Fitting a helical minibinder to an ESAT-6-like protein

A tryptophan sits in the middle of this site on an ESAT-6-like protein from Nocardiaceae, along a helical surface that is largely hydrophobic with charged edges. A three-helix minibinder of 63 residues was modelled against it. Every structure and binding outcome here comes from computation, not experiment.

Target sequence: MGGELQVEVDRLREASRFAADRATAIRTELKKLDDTIGKELLVDGWQGRAASAYDESWLEWKHGAETIIAALEESSVNLAETATRYESRDSTNRDAISGLTGLDLP

Starting binder: DIEEFRKDLKKEHPEEFKKFKESGEKFDEILEEIEEDEDDPELPEELREKMKKIFEQIEELSQ

A model of the two together, with the target as the first chain:
Amino acid sequence: MGGELQVEVDRLREASRFAADRATAIRTELKKLDDTIGKELLVDGWQGRAASAYDESWLEWKHGAETIIAALEESSVNLAETATRYESRDSTNRDAISGLTGLDLP
Amino acid sequence: DIEEFRKDLKKEHPEEFKKFKESGEKFDEILEEIEEDEDDPELPEELREKMKKIFEQIEELSQ
């Protein structure tokens, strides 16, 4: 009755949704910041000493955030795929479990 | 199992979290220099608040 497999599927889907929600939230805020910085550098004309160092520092930080967002999105997909494999596991789920990206600890 | 997810995420991507933190510190330092020259300090403050939101969300992932 709602066995341990269904609990595990629910936990995997919860983590998948969490990862997707985090990626979306961070991407949305990053886009707002990117738009603000583009306006400040290109339109308001921040000049002189900060122009290239600011650009380089911002791009490096932005890339770091984008890498983390990508990791979240990848994890979300992998968790959802694992949950689906558990639901269809009546036949051969042992090998499929071992192929995960580290979210299923064994 | 969100707690396990956070641990695995940081374990899988330790350099990414480290670089993100380091570049954020450098970026904040550059904003401070701009504040010294600007006659409108609220402009850099707005950028800092937006950065802080992103930094906090990512930091929560890394525990």

At the start, binder helices 2 and 3 flanked target W61, helix 1 lay toward target F18, and the loop between helices 2 and 3 reached target W46. Each candidate carried edits to the binder and was compared with its parent, the best design up to that point.

The first candidate combined D8->M and F20->L, and predicted binding went sharply downward. No reliable pose emerged. D8 in helix 1 had no lasting contact, whereas F20 in helix 2 had covered target W61, G64, A65 and I68. A flat ring suits the shallow patch left by glycine and alanine, so its loss is the likelier cause.

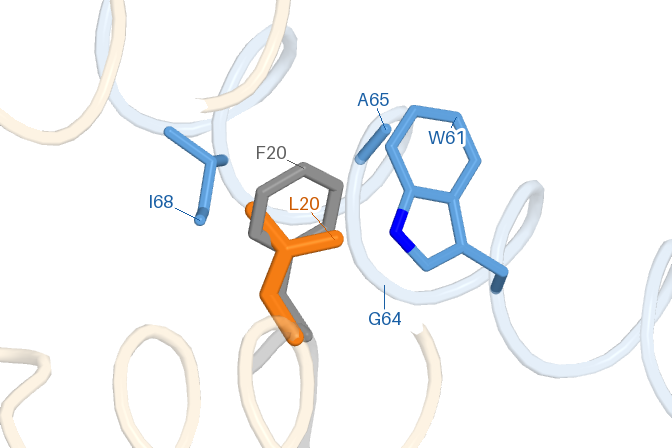
F20->L beside target W61, G64, A65 and I68, with the old side chain gray, the new one orange and target residues blue. In every panel, a dashed line is a polar contact in that particular model; only those that persist from model to model count as bonds in the text.

Carrying F20->V, F27->L and D37->L, the binder was expected to attach far less firmly, and it could not be placed with confidence. The edits removed both helix 2 rings that had met target W61, along with a loop salt bridge to target R49. Any of these losses could have contributed.

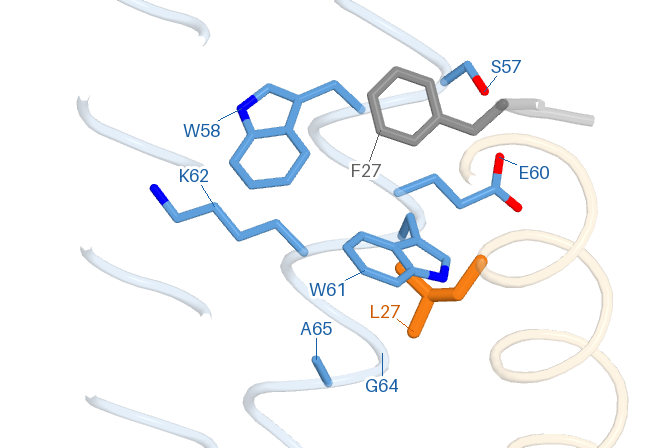
F27->L, with the candidate laid onto the parent's pose, near target S57, W58, E60 and W61.

The model suggested that D1->N, L9->F and E60->D together raised affinity, and this candidate became the parent. In helix 1, L9 had reached only target A71, while F9 also met I68 and L72. Binder N1 merely grazed target R11, and binder position 60 stayed off the interface, so the ring's wider hydrophobic coverage is the most plausible explanation.

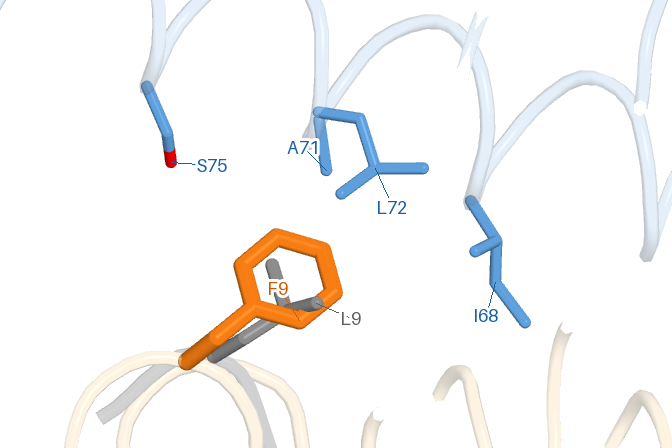
L9->F beside target I68, A71, L72 and S75.

With F9->K and S23->F, predicted binding fell steeply, leaving no dependable pose. Lysine put a charge where the ring had met target I68, A71 and L72, and phenylalanine added bulk where a small serine had fitted against target E60 and W61. Either might have disrupted the fit.

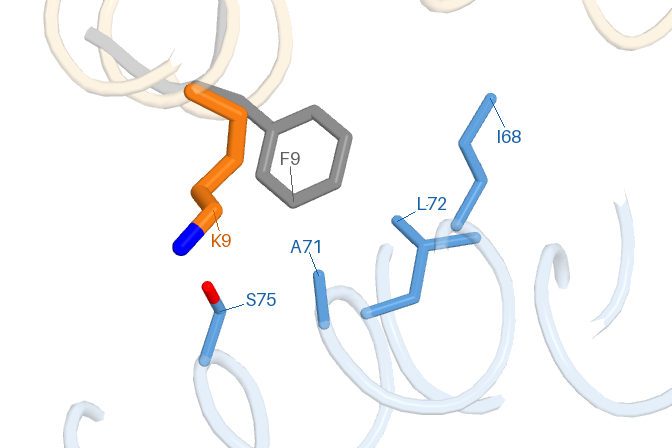
F9->K, with the candidate laid onto the parent's pose, near target I68, A71, L72 and S75.

A binder bearing N1->S and D40->Y was predicted to hold more firmly, and both edits were carried forward. In the loop, D40 had made no lasting contact, but Y40 rested on target A50, and nearby binder P41 and P44 picked up target G45 and E40. Binder S1 only brushed the surface, so I suspect the gain came from a better seated loop.

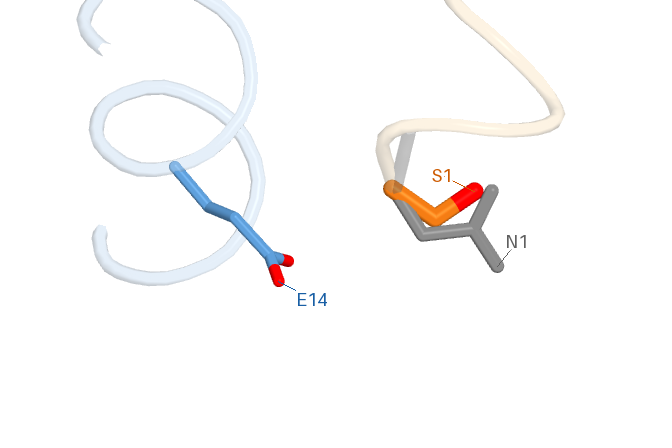
N1->S, shown with target E14.

The combination S23->T, Y40->F and L61->R left modelled affinity far lower than before. Binder T23 and F40 kept their partners, but position 61 in helix 3 lost its hold on target R22 and L72, and the pose shifted. Replacing a hydrophobic contact with a positive charge near another arginine seems the most likely culprit.

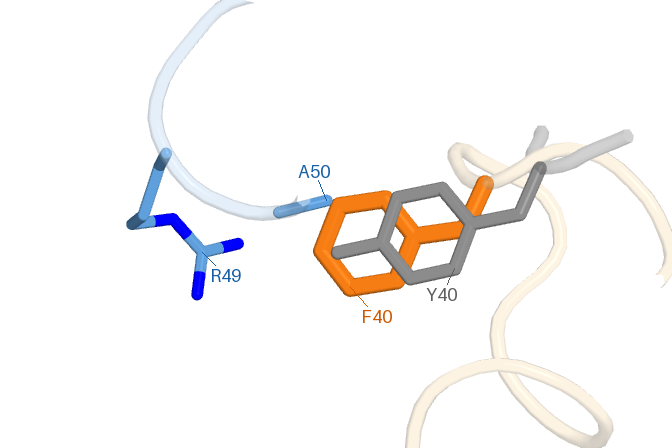
Y40->F beside target R49 and A50.

For K53->H with I54->M, the predicted direction of binding was steeply downward. In helix 3, histidine gave up the salt bridge to target E29. Methionine kept the contacts with target E29, L30, L33 and W61 and added I26. The lost charge pair or the more flexible side chain could have outweighed that extra reach.

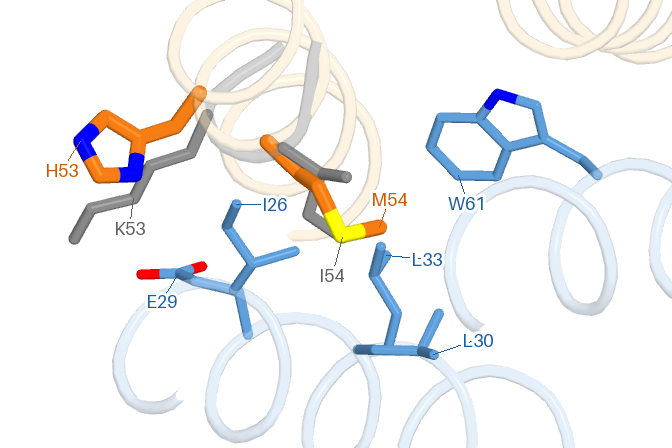
I54->M and K53->H among target I26, E29, L30, L33 and W61.

Carrying E16->A, the binder was expected to attach about as firmly as before, and the parent stayed. The helix 2 glutamate had leaned on target T67, while alanine only skimmed T67 and I68. Binder K19 gained contact with target H63 and G64. The glutamate apparently contributed little that could not be made up nearby.

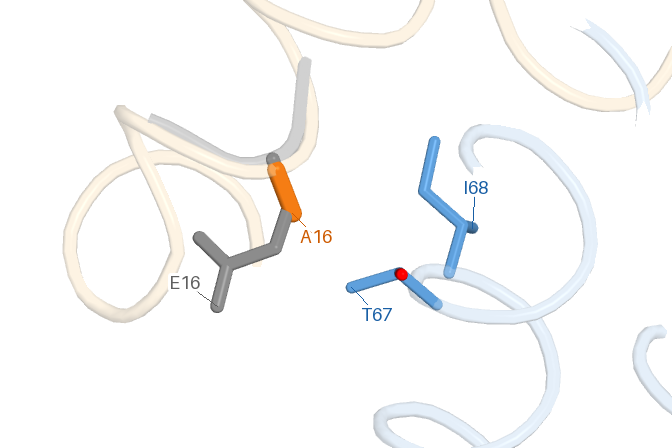
E16->A beside target T67 and I68.

The model put affinity much lower after G24->L. This helix 2 glycine had scarcely reached target W61. Leucine pressed against it, but binder F27 lost its own contact with that tryptophan. I read the space left by glycine as room that W61 needs to meet the neighboring ring.

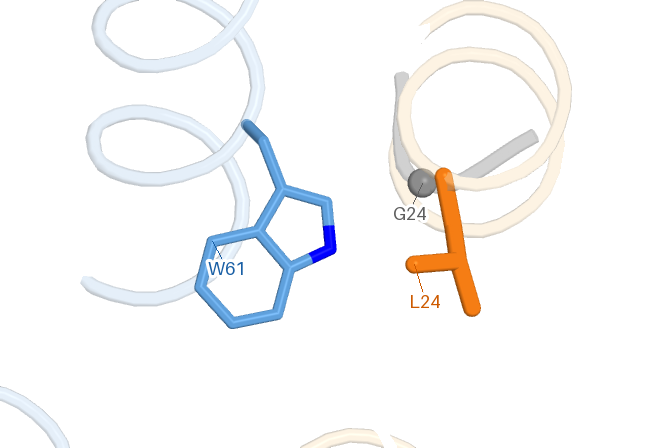
G24->L beside target W61.

With F27->Y, Y40->L and L43->K, computed binding moved downward. Binder Y27 kept the ring's contacts and added a hydrogen bond to target Y54. In the loop, however, L40 no longer reached target A50, and K43 let go of target W46. The loop losses probably outweighed anything the hydroxyl offered.

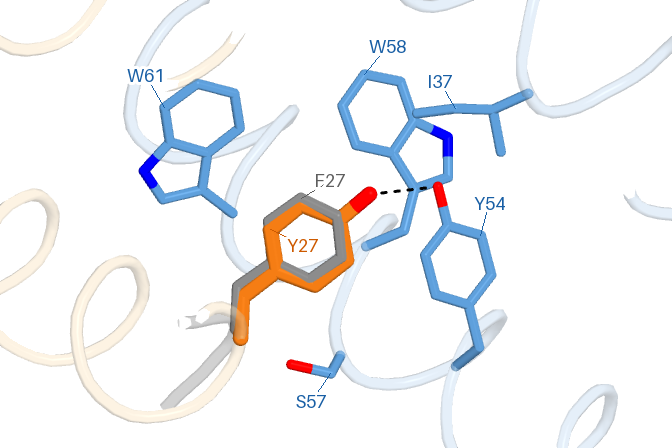
F27->Y among target I37, Y54, S57, W58 and W61.

The candidate with F5->L and E16->D was predicted to hold much less firmly. F5 in helix 1 had spanned target F18, A19, L72, S75 and L79, whereas leucine reached only F18 and A19. Binder D16 still met target T67, and that position had tolerated alanine, which points toward the lost ring. Binder E4 also came near the like charge of target E8, and binder K53 lost its salt bridge.

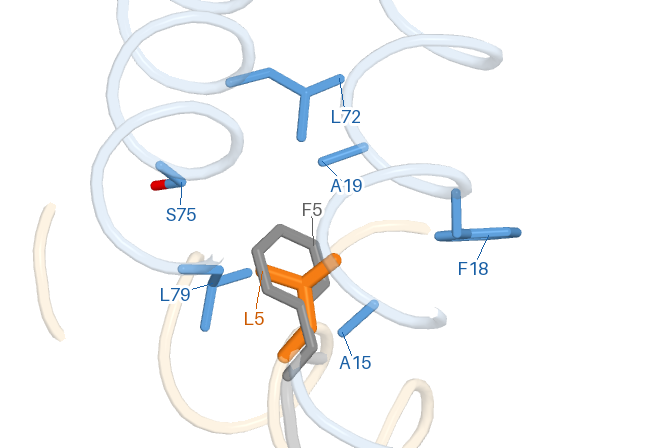
F5->L among target A15, F18, A19, L72, S75 and L79.

According to the model, S23->V, F27->I and P41->M left affinity far lower, with no trustworthy pose. Two beta-branched residues, which helices tend to disfavor, replaced side chains that had met target W61. The loop also lost the proline that had lain against target G45 and W46. These effects could not be separated.

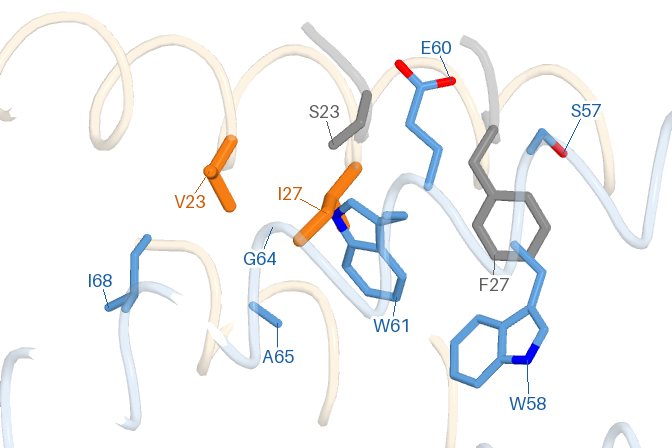
F27->I and S23->V, with the candidate laid onto the parent's pose, near target S57, W58, E60 and W61.

L31->W sent predicted binding sharply downward. The helix 2 leucine had sat against target Y54, yet the larger tryptophan hardly touched it, and binder F27 lost contact with target W61. The indole was probably too bulky for the space and disturbed the packing a turn away.

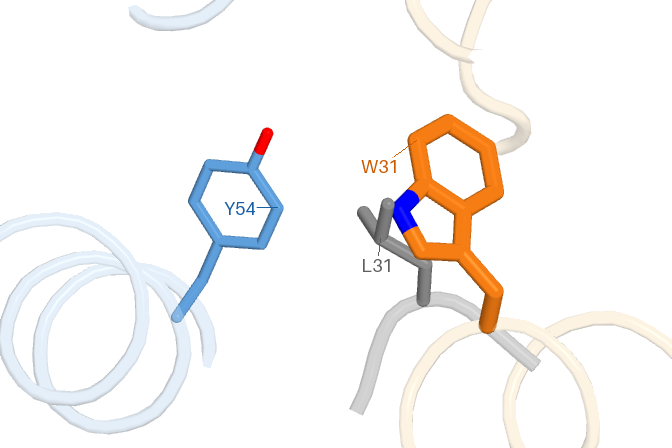
L31->W beside target Y54.

Carrying I54->N, the binder was expected to attach far more loosely. From helix 3, isoleucine had nestled among target E29, L30, L33 and W61, and asparagine retained only L33. A short polar amide is a poor match for such a greasy patch, and this lone edit suggests that the position needs hydrophobic bulk.

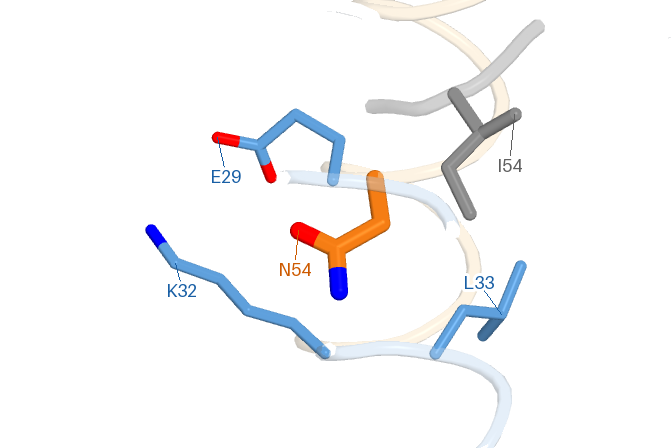
I54->N, with the parent laid onto the new pose, near target E29, K32 and L33.

The model indicated that S1->T with F27->R lowered affinity greatly. Binder position 1 remained marginal. Arginine still touched target W61 but lost Y54, S57 and W58. A flexible, charged chain presumably could not stand in for a ring among those aromatics, even though the loop found some new contacts.

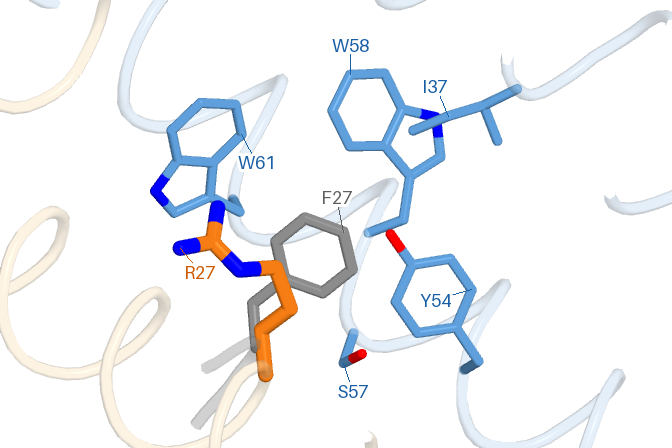
F27->R among target I37, Y54, S57, W58 and W61.

With K50->Q, predicted binding moved upward, and this candidate became the parent. The helix 3 glutamine kept the contact with target L33 and the hydrogen bond to T36, but no longer lay against K32. Relief of repulsion between the two lysines is a reasonable inference. Binder Y40 and L43 also gained target W46 and Y54, respectively, although binder K53 lost its salt bridge to target E29.

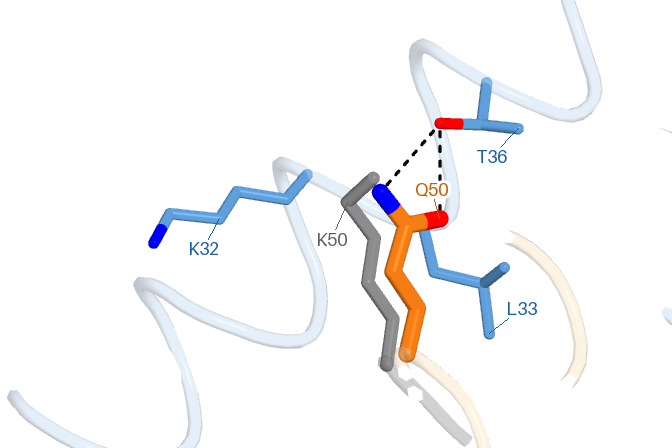
K50->Q beside target K32, L33 and T36.

Given E16->M, the binder was predicted to hold with roughly equal firmness, so the edit was not kept. Methionine extended from target T67 to I68 and A71, while binder H13 lost target A71 and binder F5 lost target A15. It seems to have traded contacts at a tolerant position.

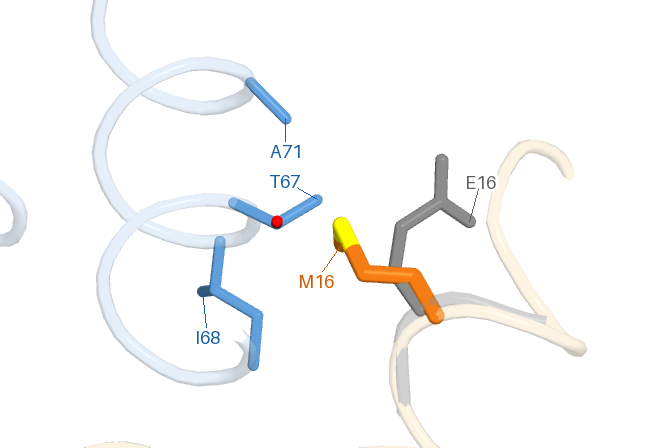
E16->M beside target T67, I68 and A71.

The model suggested that E42->V, Q50->E and K53->Y left affinity lower than before. Loop residue V42 made no lasting contact, and binder Y53 met target A25 and E29. Binder E50 kept the hydrogen bond to target T36 and gained contacts, but it sat close to the like charge of target E29. That repulsion may have contributed, as may a new approach of binder R6 to target R22.

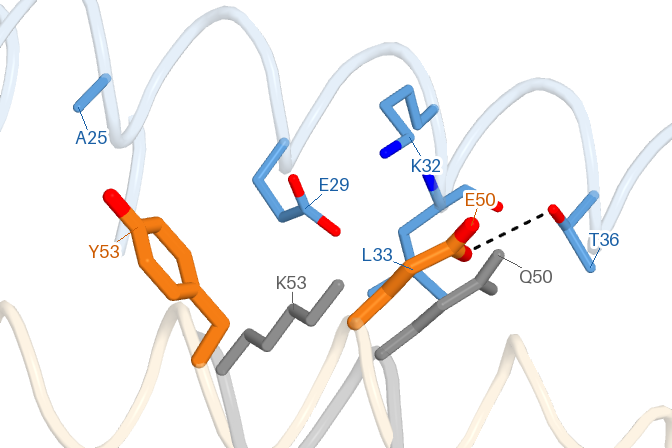
Q50->E and K53->Y among target A25, E29, K32, L33 and T36.

The best design overall was the one produced by K50->Q, and its predicted binding was far better than the starting binder's. Its net edits were D1->S, L9->F, D40->Y, K50->Q and E60->D.

Final binder: SIEEFRKDFKKEHPEEFKKFKESGEKFDEILEEIEEDEDYPELPEELREQMKKIFEQIEDLSQ

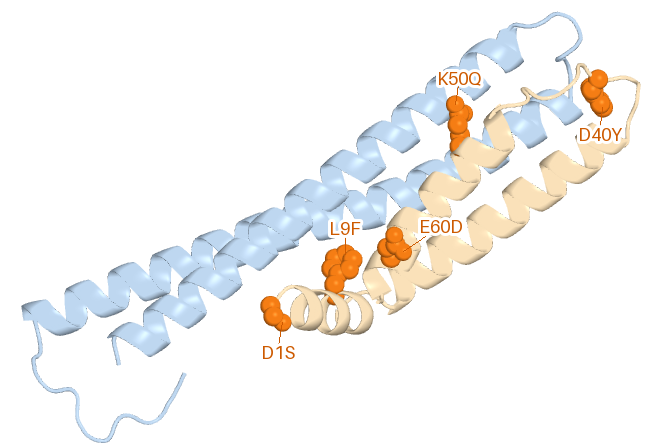
The whole final complex, with the target pale blue, the binder pale orange and side chains that differ from the start as orange spheres.

The predictions favor a closely fitted hydrophobic collar around target W61. On the binder, that means phenylalanine at 20 and 27, isoleucine at 54 and leucine at nearby 31, with glycine at 24 and probably serine at 23 leaving room. Toward target L72, they favor phenylalanine at binder positions 5 and 9 and leucine at 61. Around target W46, they favor a binder loop bearing Y40, P41 and L43. At the charged edge near target E29 and K32, binder position 50 did best with neutral, hydrogen-bonding glutamine, while position 16 accepted both small and long side chains.

Single edits support the preferences at binder positions 24, 31, 50 and 54, and the others are inferred from combined edits. The predictions argue against shrinking the phenylalanine rings, putting polar or charged groups into the hydrophobic contacts, setting like charges side by side, and adding bulk that pulls binder F27 away from target W61.